The target is a thioesterase domain-containing protein from Actinomycetota.

Target sequence: MTTNSEEMRSLIDTGALTGGLGATMGIEVTEASAERVVARMPVEGNRQPYGLLHGGASCVLAESLGSIGSMIHADQFGRIAMGIEINATHHRSATQGHVTGVATPVHLGRTLATWDITITDDEDRKVCTSRLTCVLREAPKEA

Starting antibody Fv, with the heavy (HC) and light (LC) chains each numbered sequentially: VH: QVQLVQSGAEVKKPGASVKVSCKAFGYSFLMFSIHWVRQAPGQGLEWVGWIDTALADTNYAQKFQGRVTMTRDTSISTAYMELSRLRSDDTAVYYCAREIISLGLSDIWGQGTMVTVSS VL: DIQMTQSPSSVSASVGDRVTIACRASESISNNLNWYQQRPGKAPQLLIYAASKLFSGVPSRFSGSGSGTDFTLTINSLQPEDFATYYCQQSNSYPTTFGGGTKLEIK

A model of the two together, with the target as the first chain:
């Protein structure tokens, strides 16, 4: 049973897709489907010691976007998604405002899903590029 | 129509067990966790526990540790709560509720299942 | 466990009144505070999450405020359907816990 478009919009609007870490970091999902996932994240609250956006915060945003996309894809055939590899390259500092991440699929299979994530600042300049791979597996019967 | 539908009322004797079911309709069962919350007659809400429907991980309130088991069957989109060694103070309406944000807020609630424990 | 203290335990008010309900946490829960409405004989329904965010479909006469340990729910211009019991819930940590409830009665 898959989530219809009305339910997906409600999940986006209420922040249900972000999880606890995403909520703590102020991540706001604005689009979510198996074709595209978009979210924004504030620099404030996610700064490294020198005051720039923490590169690890960009990794969390990328992981979140690819994981949401993988979850939506896997749910269509009754599987769950778990991230197994992420890489990221940090191209530019972000010092204020927000960054926006966009995930698009590289490969959506039955056992693996791979996503490209591009993170940009408020002027559409590249801050980070990332690739996430998730394994798709049957939900366990027991913990 | 997004909803949670619970099994019917139960009358049990002290020392027995009860297993309440909660079936999900209209949404992806694996994408949301399920909370169980009870309410004794005329009393407030009391959290019993939670199950992650994707991973089957559970977390129970301390007072129920050792007496409650939460499970689910993903093939029929159904969560279960089993409470053993029932006492008269376990008499309550038991609700299942879907978690909408991983921080434990509940947007969709089942209709409730009255469990009455009497000799 | 984080204890949630709600006050008052009951309040009598008239249609059109403004009512304020308080909720205090035993330790800081940031903004991880939710409000529920329970009408007689019905399951609770979510009103407000993240202390101040109005859930979809909830009338704008409901509002929430606070952070840390002190939170309030305000109902402006009470309507007949607002006479119910209200619960706060902390969602900061397990076990998640509820306040004792506030019964809002017609005067």

Every structure and outcome below reflects a computational prediction of the interface, not a laboratory measurement.

## Mutant 1: HC R98K

Replacing HC R98 of the starting design with lysine gives a large predicted loss. The arginine, in CDR-H3, forms a salt bridge with target E7, whereas the mutant cannot be placed reliably on the target. Lysine keeps the positive charge, which suggests that arginine's reach or its flat guanidinium group also matters. The starting design remains the current lead.

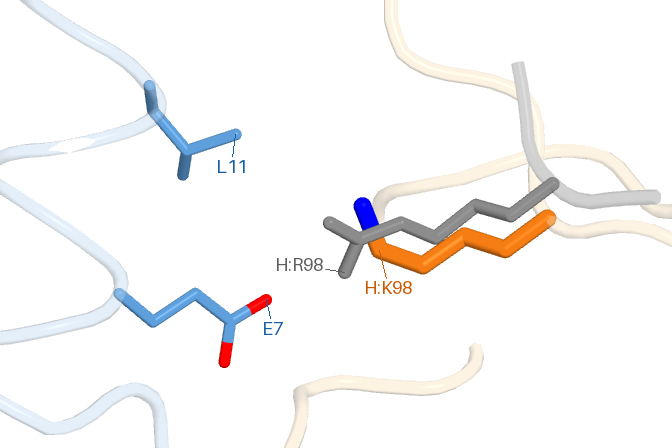
HC R98K near target E7 and L11, with the old side chain in gray, the new one in orange and target residues in blue. Here and below, any dashes link polar atoms that lie close in one sampled model; the text counts only contacts that most of the models share.

## Mutant 2: HC R98N

HC R98N is expected to hurt badly. Asparagine is polar but neutral and much shorter, so it cannot reproduce the salt bridge to target E7. No dependable complex emerges.

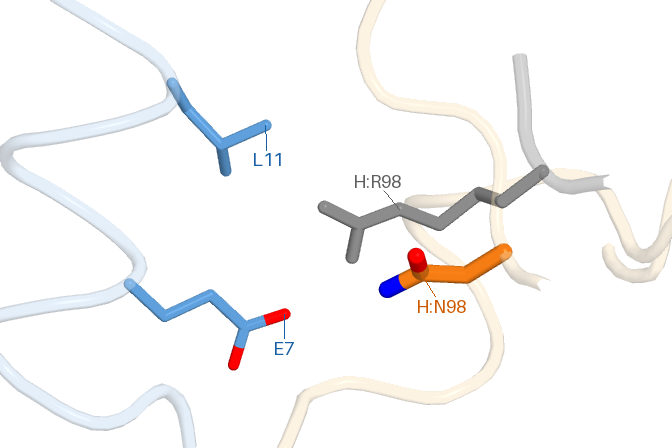
HC R98N with target E7 and L11.

## Mutant 3: HC Y27F, L55Y and I100W

With HC Y27F, L55Y and I100W together, predicted binding is sharply reduced. In the current lead, HC Y27 (CDR-H1) and L55 (CDR-H2) only graze the target, while HC I100 (CDR-H3) rests against target T14 and A16. A bulky tryptophan might crowd that surface, but the mutant's placement is uncertain and no single replacement can be blamed.

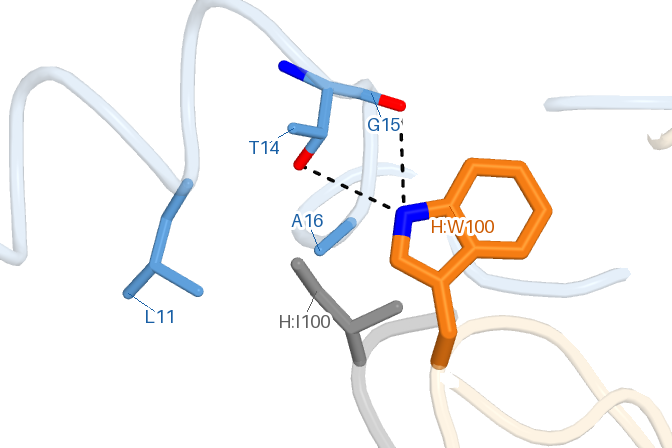
HC I100W with target L11, T14, G15 and A16.

## Mutant 4: HC R98Y

HC R98Y brings a large predicted loss. Tyrosine can donate a hydrogen bond, but it has no positive charge to pair with target E7, and the antibody no longer takes up a well-defined position.

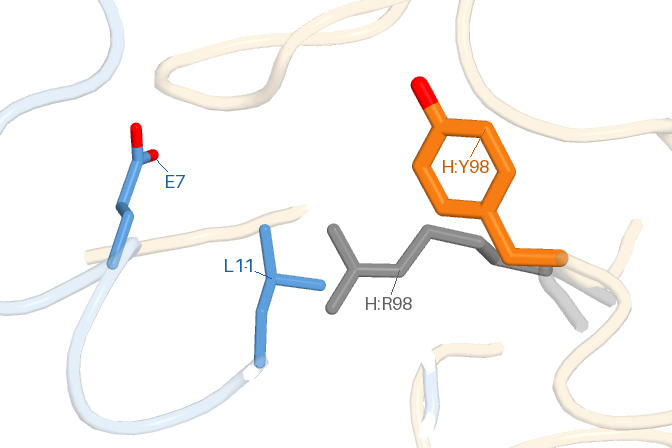
HC R98Y beside target E7 and L11.

## Mutant 5: HC S28R, L30Y and A56V

Combining HC S28R, L30Y and A56V is expected to hurt greatly. In CDR-H1 of the current lead, HC S28 hydrogen-bonds to target D75, and HC L30 brushes the surface around target G78. In CDR-H2, HC A56 lies against target E142. All three side chains grow, so crowding is plausible, though the modelled complex is too uncertain to show it.

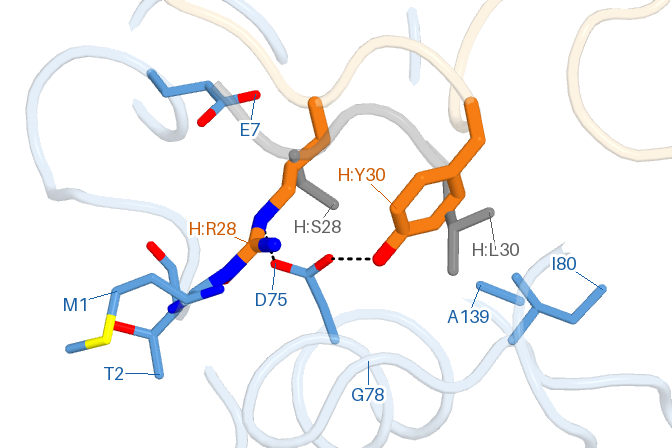
HC L30Y and S28R with target residues including E7, D75, G78 and I80.

## Mutant 6: HC R98F

Predicted binding is strongly reduced by HC R98F. Phenylalanine offers target E7 neither charge nor a side-chain hydrogen bond, and no reliable arrangement is found. Since charged, polar and aromatic substitutes all fare poorly, this design appears to depend on arginine's particular combination of shape and charge.

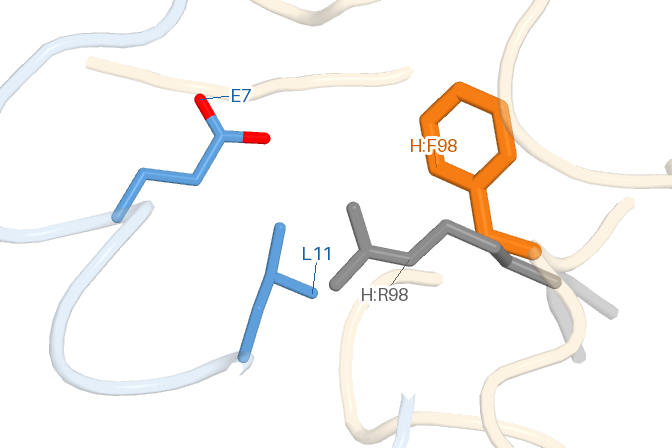
HC R98F beside target E7 and L11.

## Mutant 7: HC Y27N, S28K and R98Y

HC Y27N, S28K and R98Y together produce a large predicted loss. They remove the serine that bonds to target D75, the arginine that pairs with target E7, and a tyrosine that skims target M1 and E7. The complex is again ill-defined. HC R98Y is damaging alone, and the CDR-H1 replacements do not rescue it.

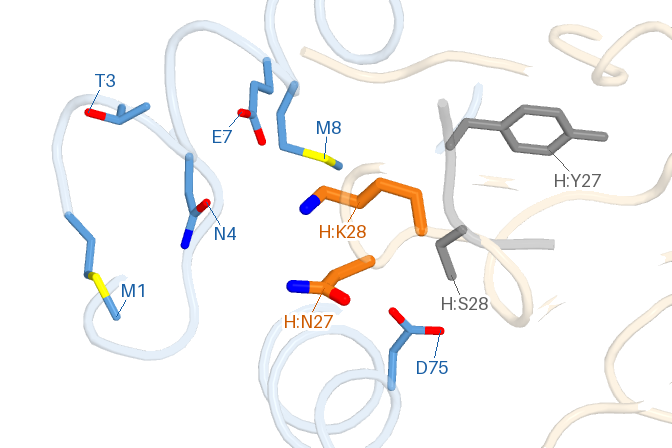
HC S28K and Y27N with target residues including M1, T3, E7 and D75.

## Mutant 8: HC L55I, HC S102I and LC Y49Q

For HC L55I, HC S102I and LC Y49Q, the result is a steep predicted loss. In the current lead, HC S102 (CDR-H3) hydrogen-bonds to the backbone of target G20. The framework residue LC Y49 leans on target T14 and bonds to its backbone, while HC L55 is peripheral. Losing the serine hydroxyl or the tyrosine side chain could matter, but without a trustworthy structure or single mutants the cause stays open.

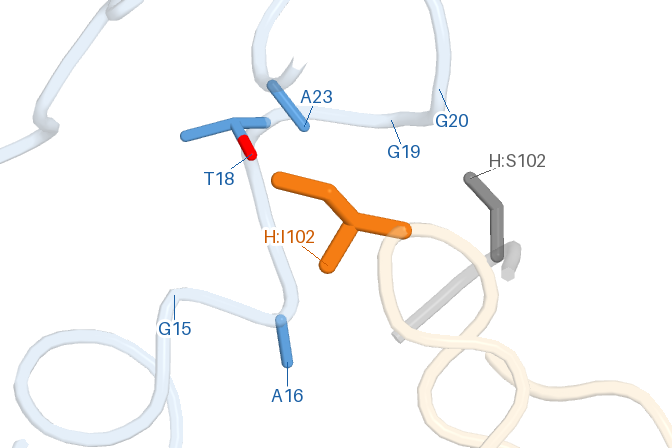
HC S102I with target residues including A16, G19 and G20.

## Mutant 9: HC M31F

HC M31F gives a predicted gain. The methionine, in CDR-H1, lies against target M71 and D75, and phenylalanine keeps these contacts while also reaching target I72. Its broad, rigid ring probably covers this largely hydrophobic patch of helix better. Elsewhere, HC S28 gains hydrogen bonds to target T3, and HC I100 loses its packing against target T14. This mutant becomes the current lead.

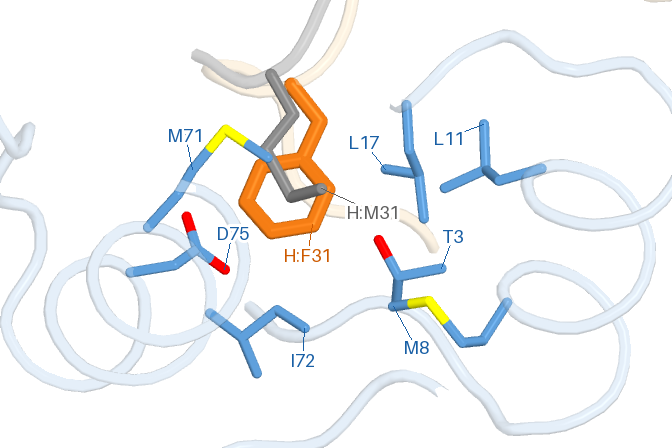
HC M31F with target residues including L11, M71, I72 and D75.

## Mutant 10: HC G26E, S28M and L30I

Adding HC G26E, S28M and L30I to CDR-H1 is expected to hurt severely. In the current lead, HC S28 hydrogen-bonds to target M1, T3 and D75, HC L30 sits against target G78, and HC G26 lightly contacts target T2 and N4. Methionine cannot replace the serine hydroxyl, and losing glycine may restrict the loop. Both explanations are tentative, since the replacements come together and the mutant has no clear placement.

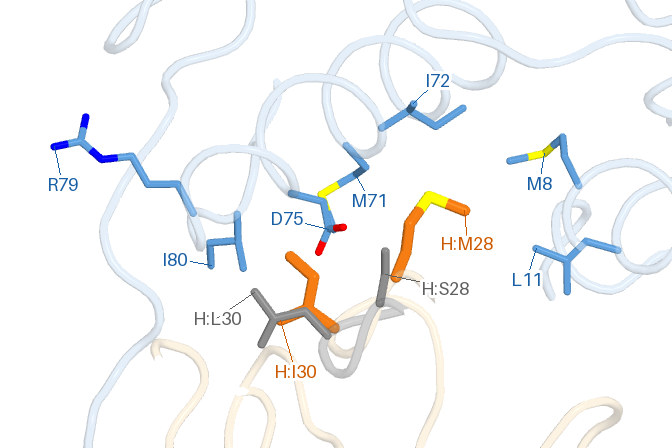
HC S28M and L30I with target residues including M71, D75, R79 and I80.

## Mutant 11: HC D52I

With HC D52I, predicted binding is improved. Neither aspartate nor isoleucine at this CDR-H2 position makes a persistent contact with the target, so the contacts do not explain the gain. An indirect effect on the loop is possible. The current lead now carries HC M31F and D52I.

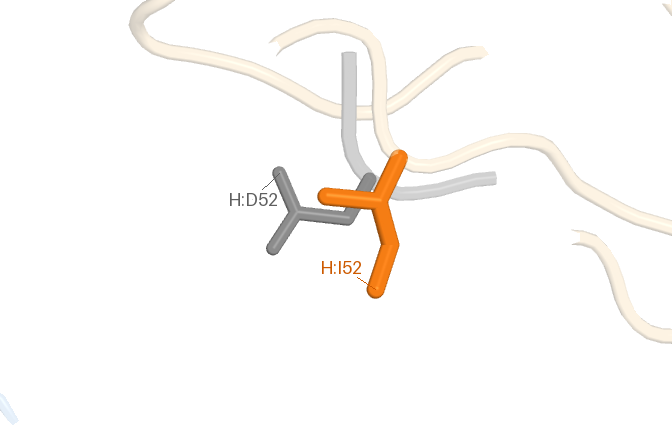
HC D52I, with no target residue close enough to be drawn.

## Mutant 12: HC F32Y

HC F32Y, in CDR-H1, leads to a predicted loss. Either ring rests on target L11, but the added hydroxyl gains no hydrogen bond to the target, and neighbouring HC F31 loses its contact with target I72. A small disturbance of the loop may be responsible. The current lead is retained.

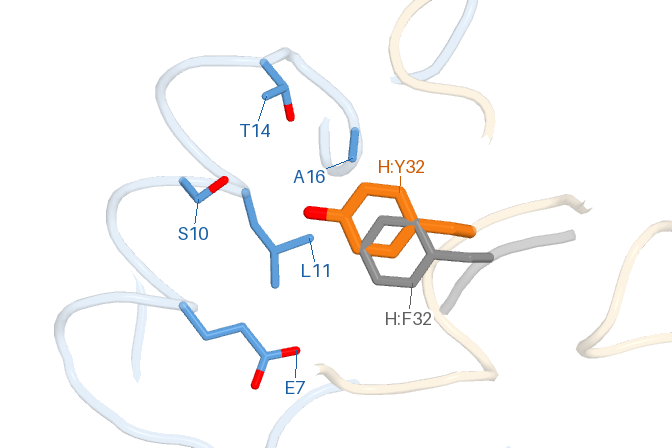
HC F32Y with target E7, S10, L11, T14 and A16.

## Mutant 13: HC A54Q

Predicted binding is reduced by HC A54Q. The alanine, in CDR-H2, only skirts target I80, A139 and P140. Glutamine settles against target I80, and HC L55 now presses on target P140. These added contacts do not account for the loss, although partly burying a polar amide may carry a cost. The replacement is not kept.

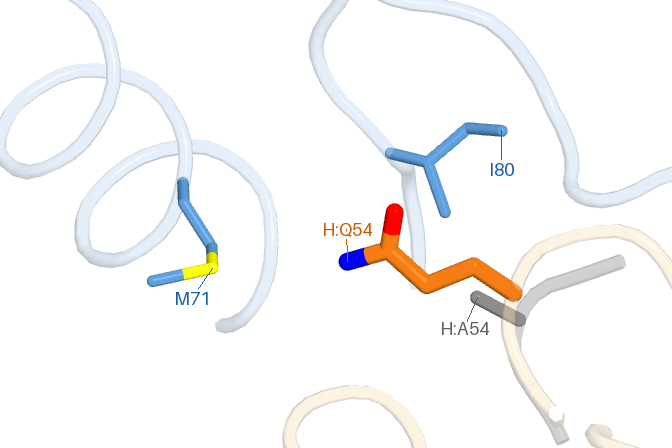
HC A54Q with target M71 and I80.

## Mutant 14: HC F32Y, E99T and I100Y

Together, HC F32Y, E99T and I100Y give a large predicted gain. Where HC I100 lies against target A16, tyrosine spans target L11, T14 and A16 and hydrogen-bonds to target S10. HC Y32 keeps the contact with target L11 and now both leans on and hydrogen-bonds to target E7. HC position 99, in CDR-H3, has no lasting target contact before or after. In addition, the HC S28 backbone bonds to target E7, and LC Y49 gains packing against target T14.

Tyrosine seems to suit this helix because its ring covers nonpolar surface while its hydroxyl reaches polar neighbours. Yet HC F32Y alone is unfavourable, so its effect appears to depend on context, and the gain belongs to the set. All three replacements are carried forward.

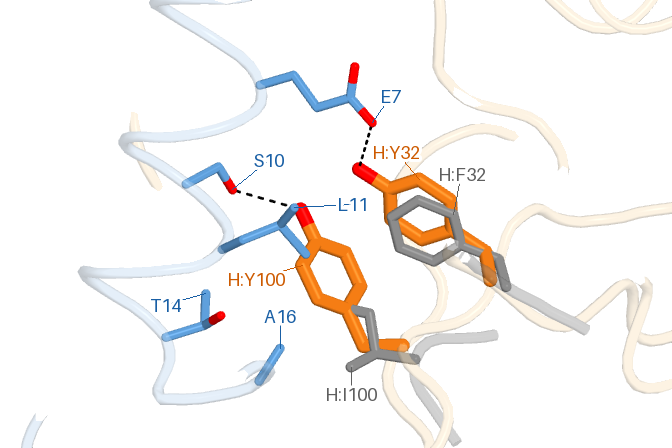
HC I100Y and F32Y with target E7, S10, L11, T14 and A16.

## The resulting design

The best design overall carries HC M31F, F32Y, D52I, E99T and I100Y. Its interface is modelled with confidence, and its predicted binding is greatly improved over the start.

Final sequences: VH: QVQLVQSGAEVKKPGASVKVSCKAFGYSFLFYSIHWVRQAPGQGLEWVGWIITALADTNYAQKFQGRVTMTRDTSISTAYMELSRLRSDDTAVYYCARTYISLGLSDIWGQGTMVTVSS VL: DIQMTQSPSSVSASVGDRVTIACRASESISNNLNWYQQRPGKAPQLLIYAASKLFSGVPSRFSGSGSGTDFTLTINSLQPEDFATYYCQQSNSYPTTFGGGTKLEIK

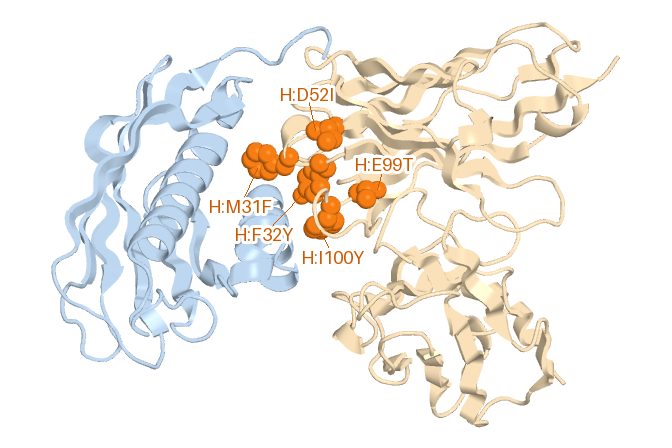
The whole final complex, with the target in pale blue, the binder in pale orange and side chains that differ from the start as orange spheres.

## What this target wants from a binder

The predictions favor aromatic side chains against the target's helices. Phenylalanine at HC 31 covers target L11, M71, I72 and D75. Tyrosines at HC 32 and 100, introduced along with HC T99, share target L11 and hydrogen-bond to target E7 and S10, respectively. Isoleucine is preferred to aspartate at HC 52, for reasons the contacts do not reveal.

Around this core, the small polar HC S28 bonds to target E7 and D75. HC S102, HC L103 and LC Y49 cover the stretch from target T14 to G19. Near the target's C terminus, HC A56 meets E142 and A143, and the framework residue HC R72 bonds to the backbone of target P140 and K141.

The predictions also favor keeping arginine at HC 98. Every substitute tried is strongly unfavourable, although its starting salt bridge is not among the final contacts. They argue against glutamine at HC 54 and against HC F32Y alone. Longer side chains at HC 28 also call for caution, though they appear only in combined mutants.